User: How does an antibody grip a surface that mixes small hydrophobic side chains, acidic patches and an arginine? The target is a Streptomyces acyl carrier protein.

Target: MIVGLIQDRIPGISAERPLSGETDLWDSGMDSLSSVSVIVAVEEEYDVEFPDELLTREVFSSAAAIAAAVRTLL

Starting Fv: VH: EVQLQQSGPELVKPGASVKISCKASGYTSTNYIMHWVKQSHGKSLEWVGFTMSDDGITGYNQKFKSKATLTLDNSSRTAYMELRSLTSEDSAVYYCVRIDYTRRSFKNTYWGQGTTLTVSS VL: DIKMTQSPSSMYASLGERVTITCKASQGILGFLSWFQQKPGKSPKTLIYRASNLQDGVPSRFSGSGSGQDYSLTISSLEYEDMGIYYCLQSLGKPDTFGAGTKLELK

Predicted complex (target, then binder):
């Protein structure tokens, strides 16, 4: 689950229940280190590999944006 | 083998709302993505949006974000698309499209039979 | 939006003939392109995903190729059941966009 992967890696976000798909993750405490942790977790969970063109601040701005990118790669 | 059964044709007046259902049967994966596609007569197909099965996260084509609401009920294996504030431009055949996925395997795409929506005064 | 230009819009072909249908994207789509077939009065059926991968249950006479902006669907030896309309779909750019279709008719 994308929401769970985010919550496990960005502790400040876990205070929001349920996490909205539209919640801005960068405004909620994600940084360059935690974004890499989320990327790796999502790649492992869905067995996908993000091309460089999808490794953008916009794609990782919300759970919905991440889900849209995963959908493309599946 | 997954089969998708959509709700029947709808004839409605402008301004109304409609909720189209898409029920999966047969052997089904718990990991899938449900998409919705609009096919207007004489026009190309348009992607409406999708919902992830595992957490219900939904993404929309911006064109449809104020028009459509996509939901899943995994307990009944049914996906829904609600279309609101209907106009004649919403008249089309709507398809649900399911992509089953598993780790390190081929995925399969299944299409529903389509639901014809006619918006007429 | 990424525009998908599909060619030809329609064609006639004979049984056993090799058929090629093309799609050109307005920008590179990294192989995130699917092909599907729609017969009159029937649900669409996906043939190819990720440019070149054959979906389970699709006959091996179908193949896909291409990269960047240029993609093709080939039917190596046309059969009667292959009549219908063929569409491409790109899924890299937001939103997903479709080609206008190619109607394939028996000569």

Model: It has to match both shape and charge. In the starting model, VH Ile57 lies against target Ile2, Val3 and an alanine-rich helix, while VL Asp96 pairs with target Arg71. Numbering is sequential along each chain, and residues without VH or VL are the target's. All structures and effects here are computed, and none is experimentally confirmed.

User: With threonine in place of VH Asp54 and tyrosine in place of VL Asp96, does it bind more or less avidly?

Model: Far less avidly, the prediction suggests. No reliable pose emerges. Removing the carboxylates that hydrogen-bond to Tyr46 and pair with Arg71 may be responsible.

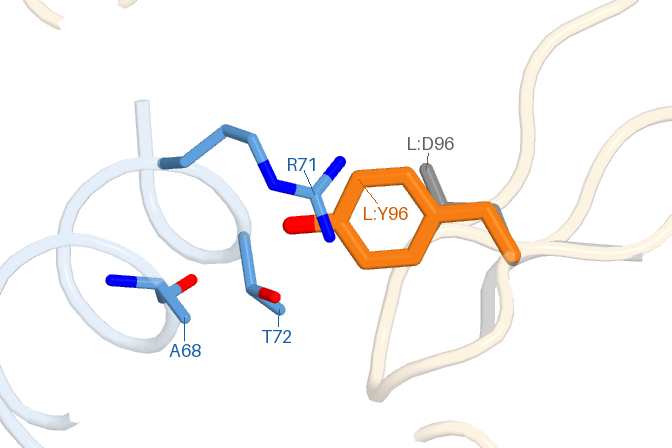
Tyrosine (orange) in place of VL Asp96 (gray), overlaid on the earlier pose, with target Ala68, Arg71 and Thr72 in blue. In every panel, a dashed line is a polar contact in that particular model; the text counts only contacts that most of the models share.

User: Do isoleucine in place of VH Asp55 and lysine in place of VL Ser91 do anything to binding?

Model: Yes, they greatly weaken predicted binding, leaving the pose uncertain. Isoleucine cannot reproduce the aspartate's hydrogen bonds to the Ile2 and Val3 backbone, and lysine may bring positive charge near Arg71.

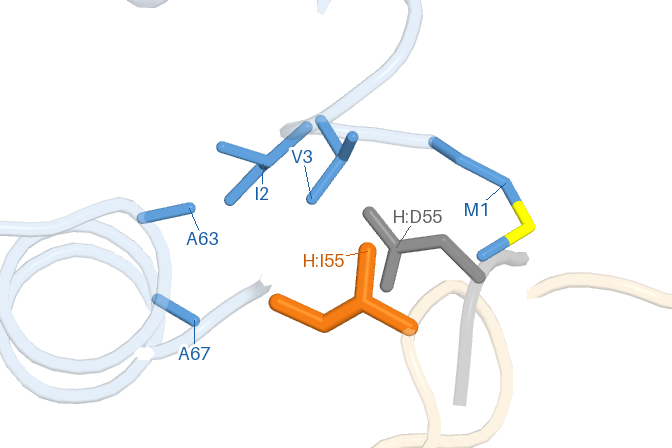
Isoleucine in place of VH Asp55, with target Met1, Ile2 and Val3.

User: Do phenylalanine in place of VH Ile33 and threonine in place of VL Ser91 undermine the starting interface?

Model: No, they are predicted to build on it. Phenylalanine keeps the Arg71 contact and trades Leu74 for Val70. Threonine retains the backbone hydrogen bond to Thr72 and also meets Arg71, which gains a hydrogen bond from VH His35. Enclosing that arginine more fully may help. This design becomes the reference, the basis for further substitutions.

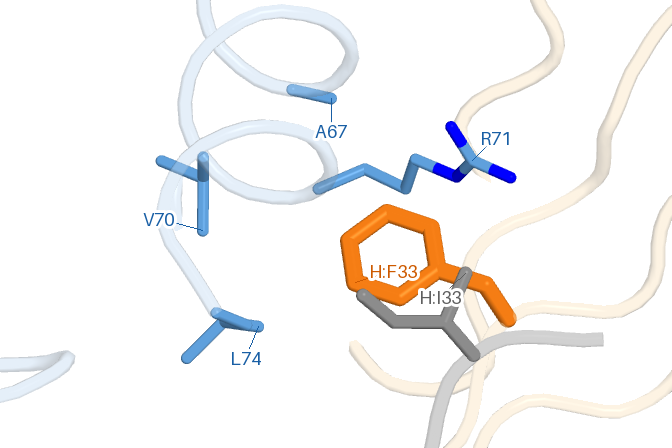
Phenylalanine in place of VH Ile33, with target Val70, Arg71 and Leu74.

User: Consider glutamate in place of VH Asp54 and isoleucine in place of VL Leu92. Do they raise, lower or preserve binding?

Model: They raise it in the model. Glutamate leaves Met1 and rests against Tyr46, keeping that hydrogen bond despite approaching the like-charged Glu45. Isoleucine still touches Leu54. Elsewhere, VH Ile99 reaches Arg71 and VH Lys107 releases Leu74. The longer acid may fit better, though neither substitution is isolated. Both enter the reference.

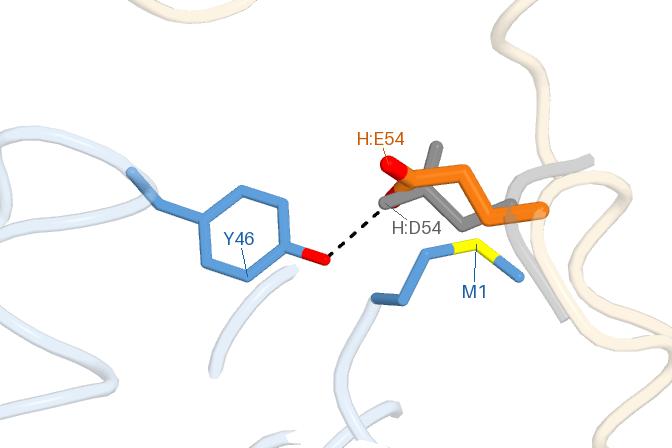
Glutamate in place of VH Asp54, with target Met1 and Tyr46.

User: Does the design with aspartate in place of VH Ile99 and tyrosine in place of VH Arg104 hold on more tightly?

Model: Seemingly not; its predicted grip loosens. Aspartate turns a packing contact with Arg71 into a salt bridge, while tyrosine forfeits the bridge to Asp47 and finds no steady partner. The new pairing may not repay that loss and the cost of burying a charge.

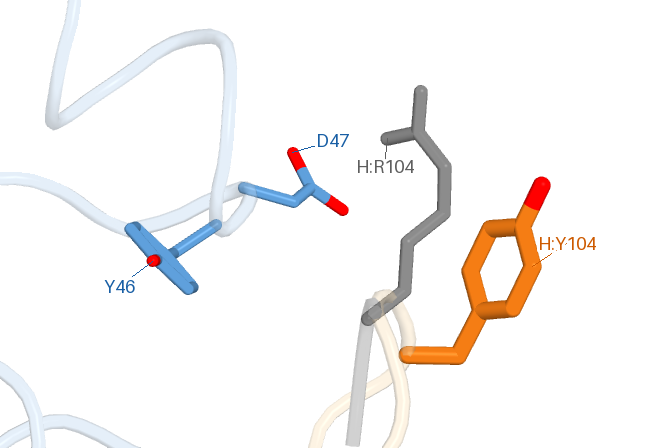
Tyrosine in place of VH Arg104, with target Tyr46 and Asp47.

User: With isoleucine in place of VH Asp55 and alanine in place of VH Gly59, is binding more or less avid?

Model: Much less avid, as modelled, with no dependable pose. Losing the aspartate's bonds to the Ile2 and Val3 backbone is again a suspect, but alanine also adds bulk where glycine skims Glu22 and Ala64.

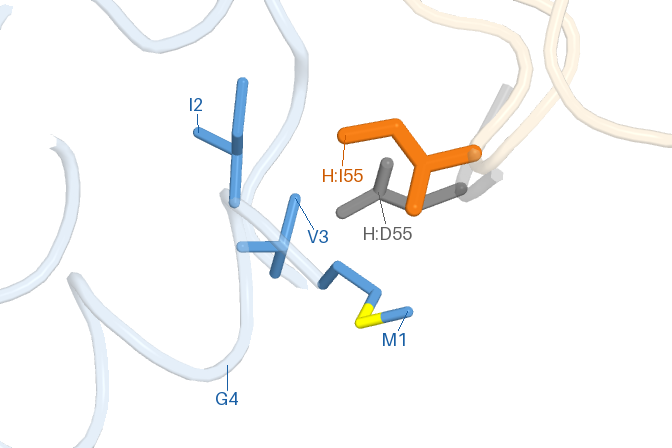
Isoleucine in place of VH Asp55, with target Met1 through Gly4.

User: Do threonine in place of VH Gly59 and glutamine in place of VH Tyr101 affect binding at all?

Model: Yes, computed binding falls sharply, and the arrangement is unresolved. Glutamine lacks the ring that lies against Tyr46 and Leu74, and threonine may crowd the space beside Ala64.

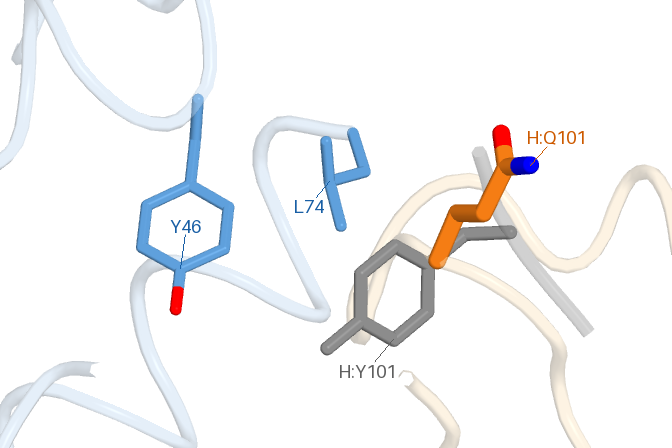
Glutamine in place of VH Tyr101, overlaid on the earlier pose, with target Tyr46 and Leu74.

User: Do valine in place of VH Glu54 and valine in place of VL Leu30 undermine what the reference does well?

Model: Yes, severely, by prediction. The VH valine touches Met1 but loses the Tyr46 hydrogen bond, and the VL valine keeps Glu53 but misses Pro51. Those losses apparently outweigh any relief from repulsion near Glu45.

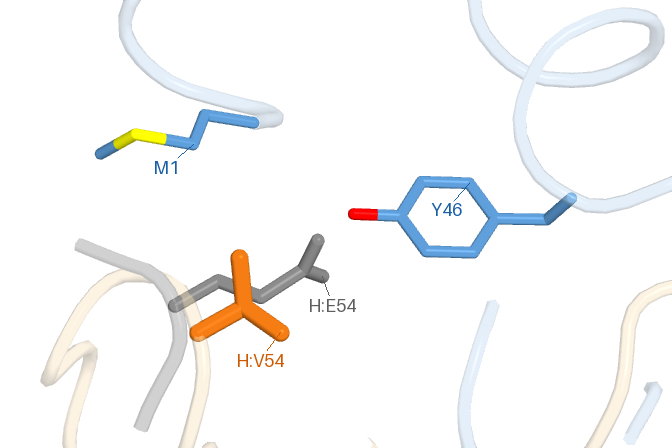
Valine in place of VH Glu54, with target Met1 and Tyr46.

User: Consider tyrosine in place of VH Phe106 and isoleucine in place of VL Leu30. Is binding raised, lowered or preserved?

Model: Predicted binding is greatly lowered, and no trustworthy pose remains. In the reference, the phenylalanine only grazes Leu74, while the leucine covers Pro51 and Glu53. Branching near the backbone, shared by isoleucine and valine, may suit VL position 30 poorly, though the added tyrosine hydroxyl could also matter.

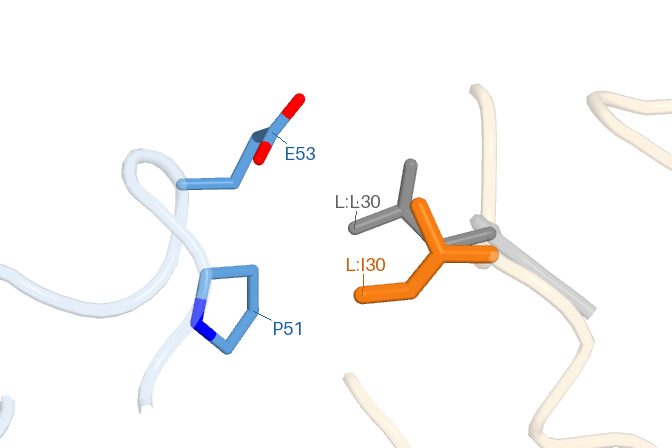
Isoleucine in place of VL Leu30, overlaid on the earlier pose, with target Pro51 and Glu53.

User: Does the design with tryptophan in place of VH Phe33 and leucine in place of VH Ile57 grip more tightly?

Model: Seemingly not; its modelled grip is far looser. Tryptophan adds Val70 and Leu74 to the Arg71 contact, but VH His35 loses its hydrogen bond to that arginine, and leucine gives up Ala64. The altered shapes may disturb a close fit.

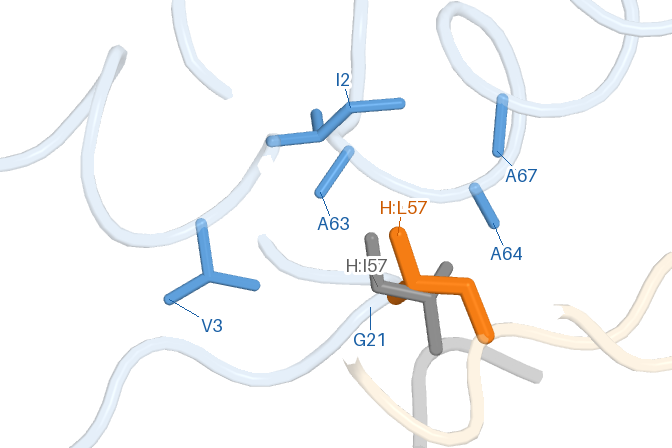
Leucine in place of VH Ile57, with target Ile2, Val3, Ala63, Ala64 and Ala67.

User: With methionine in place of VH Ile57 and leucine in place of VH Arg103, does it bind more or less avidly?

Model: Far less avidly, the model suggests, without settling on a pose. Flexible methionine may fit the patch around Ile2 and Ala64 less snugly, and leucine removes a positive charge at the edge of Glu45 and Asp47.

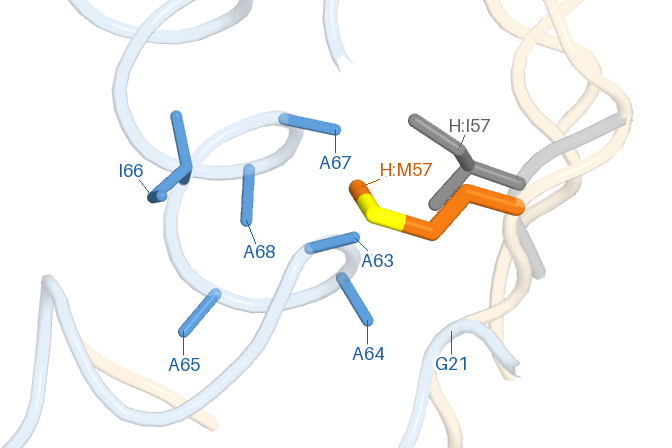
Methionine in place of VH Ile57, overlaid on the earlier pose, with target Ala63, Ala64 and Ala67.

User: Do lysine in place of VH Arg103 and leucine in place of VL Ile92 do anything to binding?

Model: Yes, they strengthen predicted binding. Lysine keeps a positive charge loosely beside Glu45, Tyr46 and Asp47 and also brushes Glu44. The restored leucine meets Leu54 as isoleucine does. Such similar contacts do not explain the gain. This design becomes the reference.

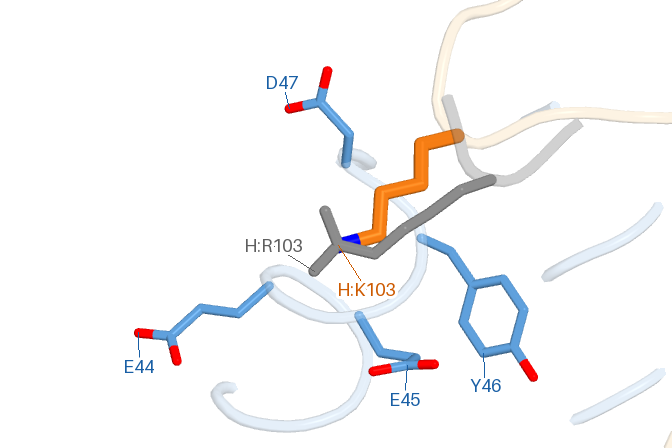
Lysine in place of VH Arg103, with target Glu44 through Asp47.

User: Do leucine in place of VL Phe32 and isoleucine in place of VL Leu92 undermine that reference?

Model: Yes, the expected loss is large. Phenylalanine spans Thr72 and Leu73, whereas leucine reaches only Thr72. Isoleucine merely grazes Leu54 and Thr72, so thinner hydrophobic packing is a plausible cause.

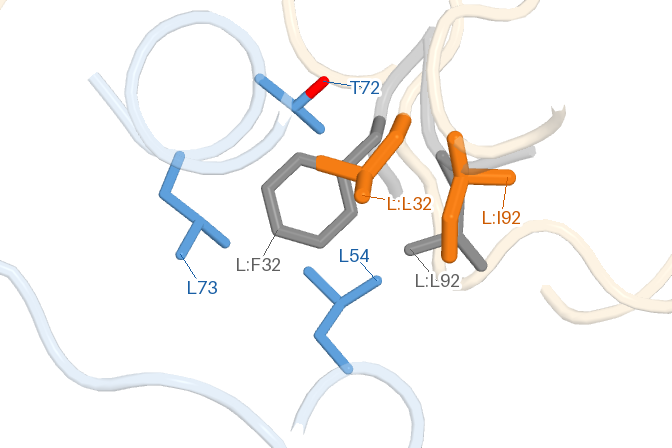
Leucine in place of VL Phe32 and isoleucine in place of VL Leu92, with target Leu54, Thr72 and Leu73.

User: Consider isoleucine in place of VH Phe33 and asparagine in place of VH Thr102. Do they raise, lower or preserve binding?

Model: They lower it steeply in the prediction. Isoleucine keeps Arg71 but misses Ala67, which the ring touches in this reference, and asparagine loses a faint contact with Leu74. This fits a preference for phenylalanine without proving it.

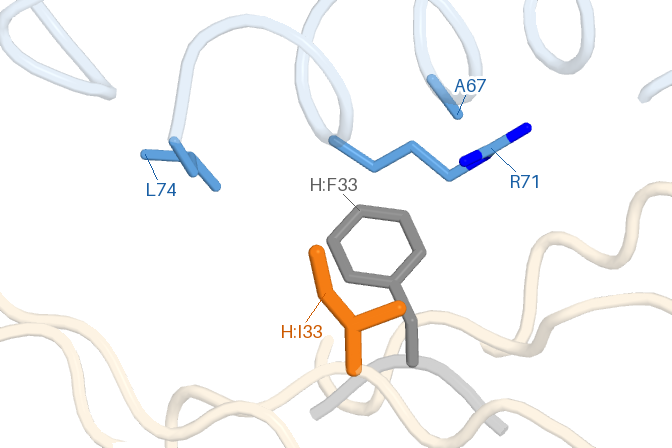
Isoleucine in place of VH Phe33, with target Ala67, Arg71 and Leu74.

User: Does the design with tyrosine in place of VH Arg104 and isoleucine in place of VL Leu92 hold on more tightly?

Model: Seemingly not; its computed hold is much weaker. Tyrosine loses the arginine's light contact with Asp47, while isoleucine keeps Leu54 and adds Thr72. VH Phe33 also leaves Ala67 and VH Ile99 leaves Arg71, suggesting a wider shift in fit.

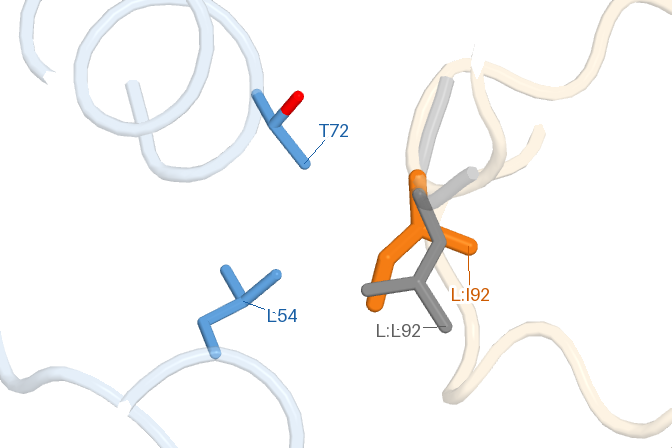
Isoleucine in place of VL Leu92, with target Leu54 and Thr72.

User: Which design is best overall?

Model: The one carrying VH Phe33, VH Glu54, VH Lys103 and VL Thr91, which is predicted to bind far better than the start.

Its sequence: VH: EVQLQQSGPELVKPGASVKISCKASGYTSTNYFMHWVKQSHGKSLEWVGFTMSEDGITGYNQKFKSKATLTLDNSSRTAYMELRSLTSEDSAVYYCVRIDYTKRSFKNTYWGQGTTLTVSS VL: DIKMTQSPSSMYASLGERVTITCKASQGILGFLSWFQQKPGKSPKTLIYRASNLQDGVPSRFSGSGSGQDYSLTISSLEYEDMGIYYCLQTLGKPDTFGAGTKLELK

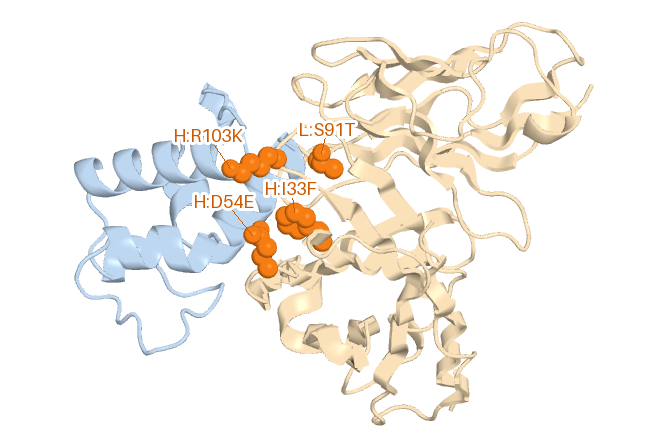
The final complex, with the target pale blue, the binder pale orange and side chains that differ from the start as orange spheres.

User: What does this target want from a binder?

Model: The predictions favor surrounding Arg71 with VH Phe33, VH His35 and VH Ile99, and covering the alanine-rich helix with VH Phe50 and VH Ile57. They favor aromatic VH Tyr101 and VL Phe32 against the target's terminal leucines, and leucines at VL positions 30 and 92 against Pro51 and Leu54.

Among polar groups, they favor VH Glu54 at Tyr46, VH Asp55 at the Ile2 and Val3 backbone, and positive side chains at VH positions 103 and 104 near the acidic patch.

Because the substitutions come in pairs, each preference is an inference. The predictions argue against making those acids hydrophobic, neutralizing those positive charges, enlarging VH Gly59, or treating similar hydrophobic side chains as interchangeable.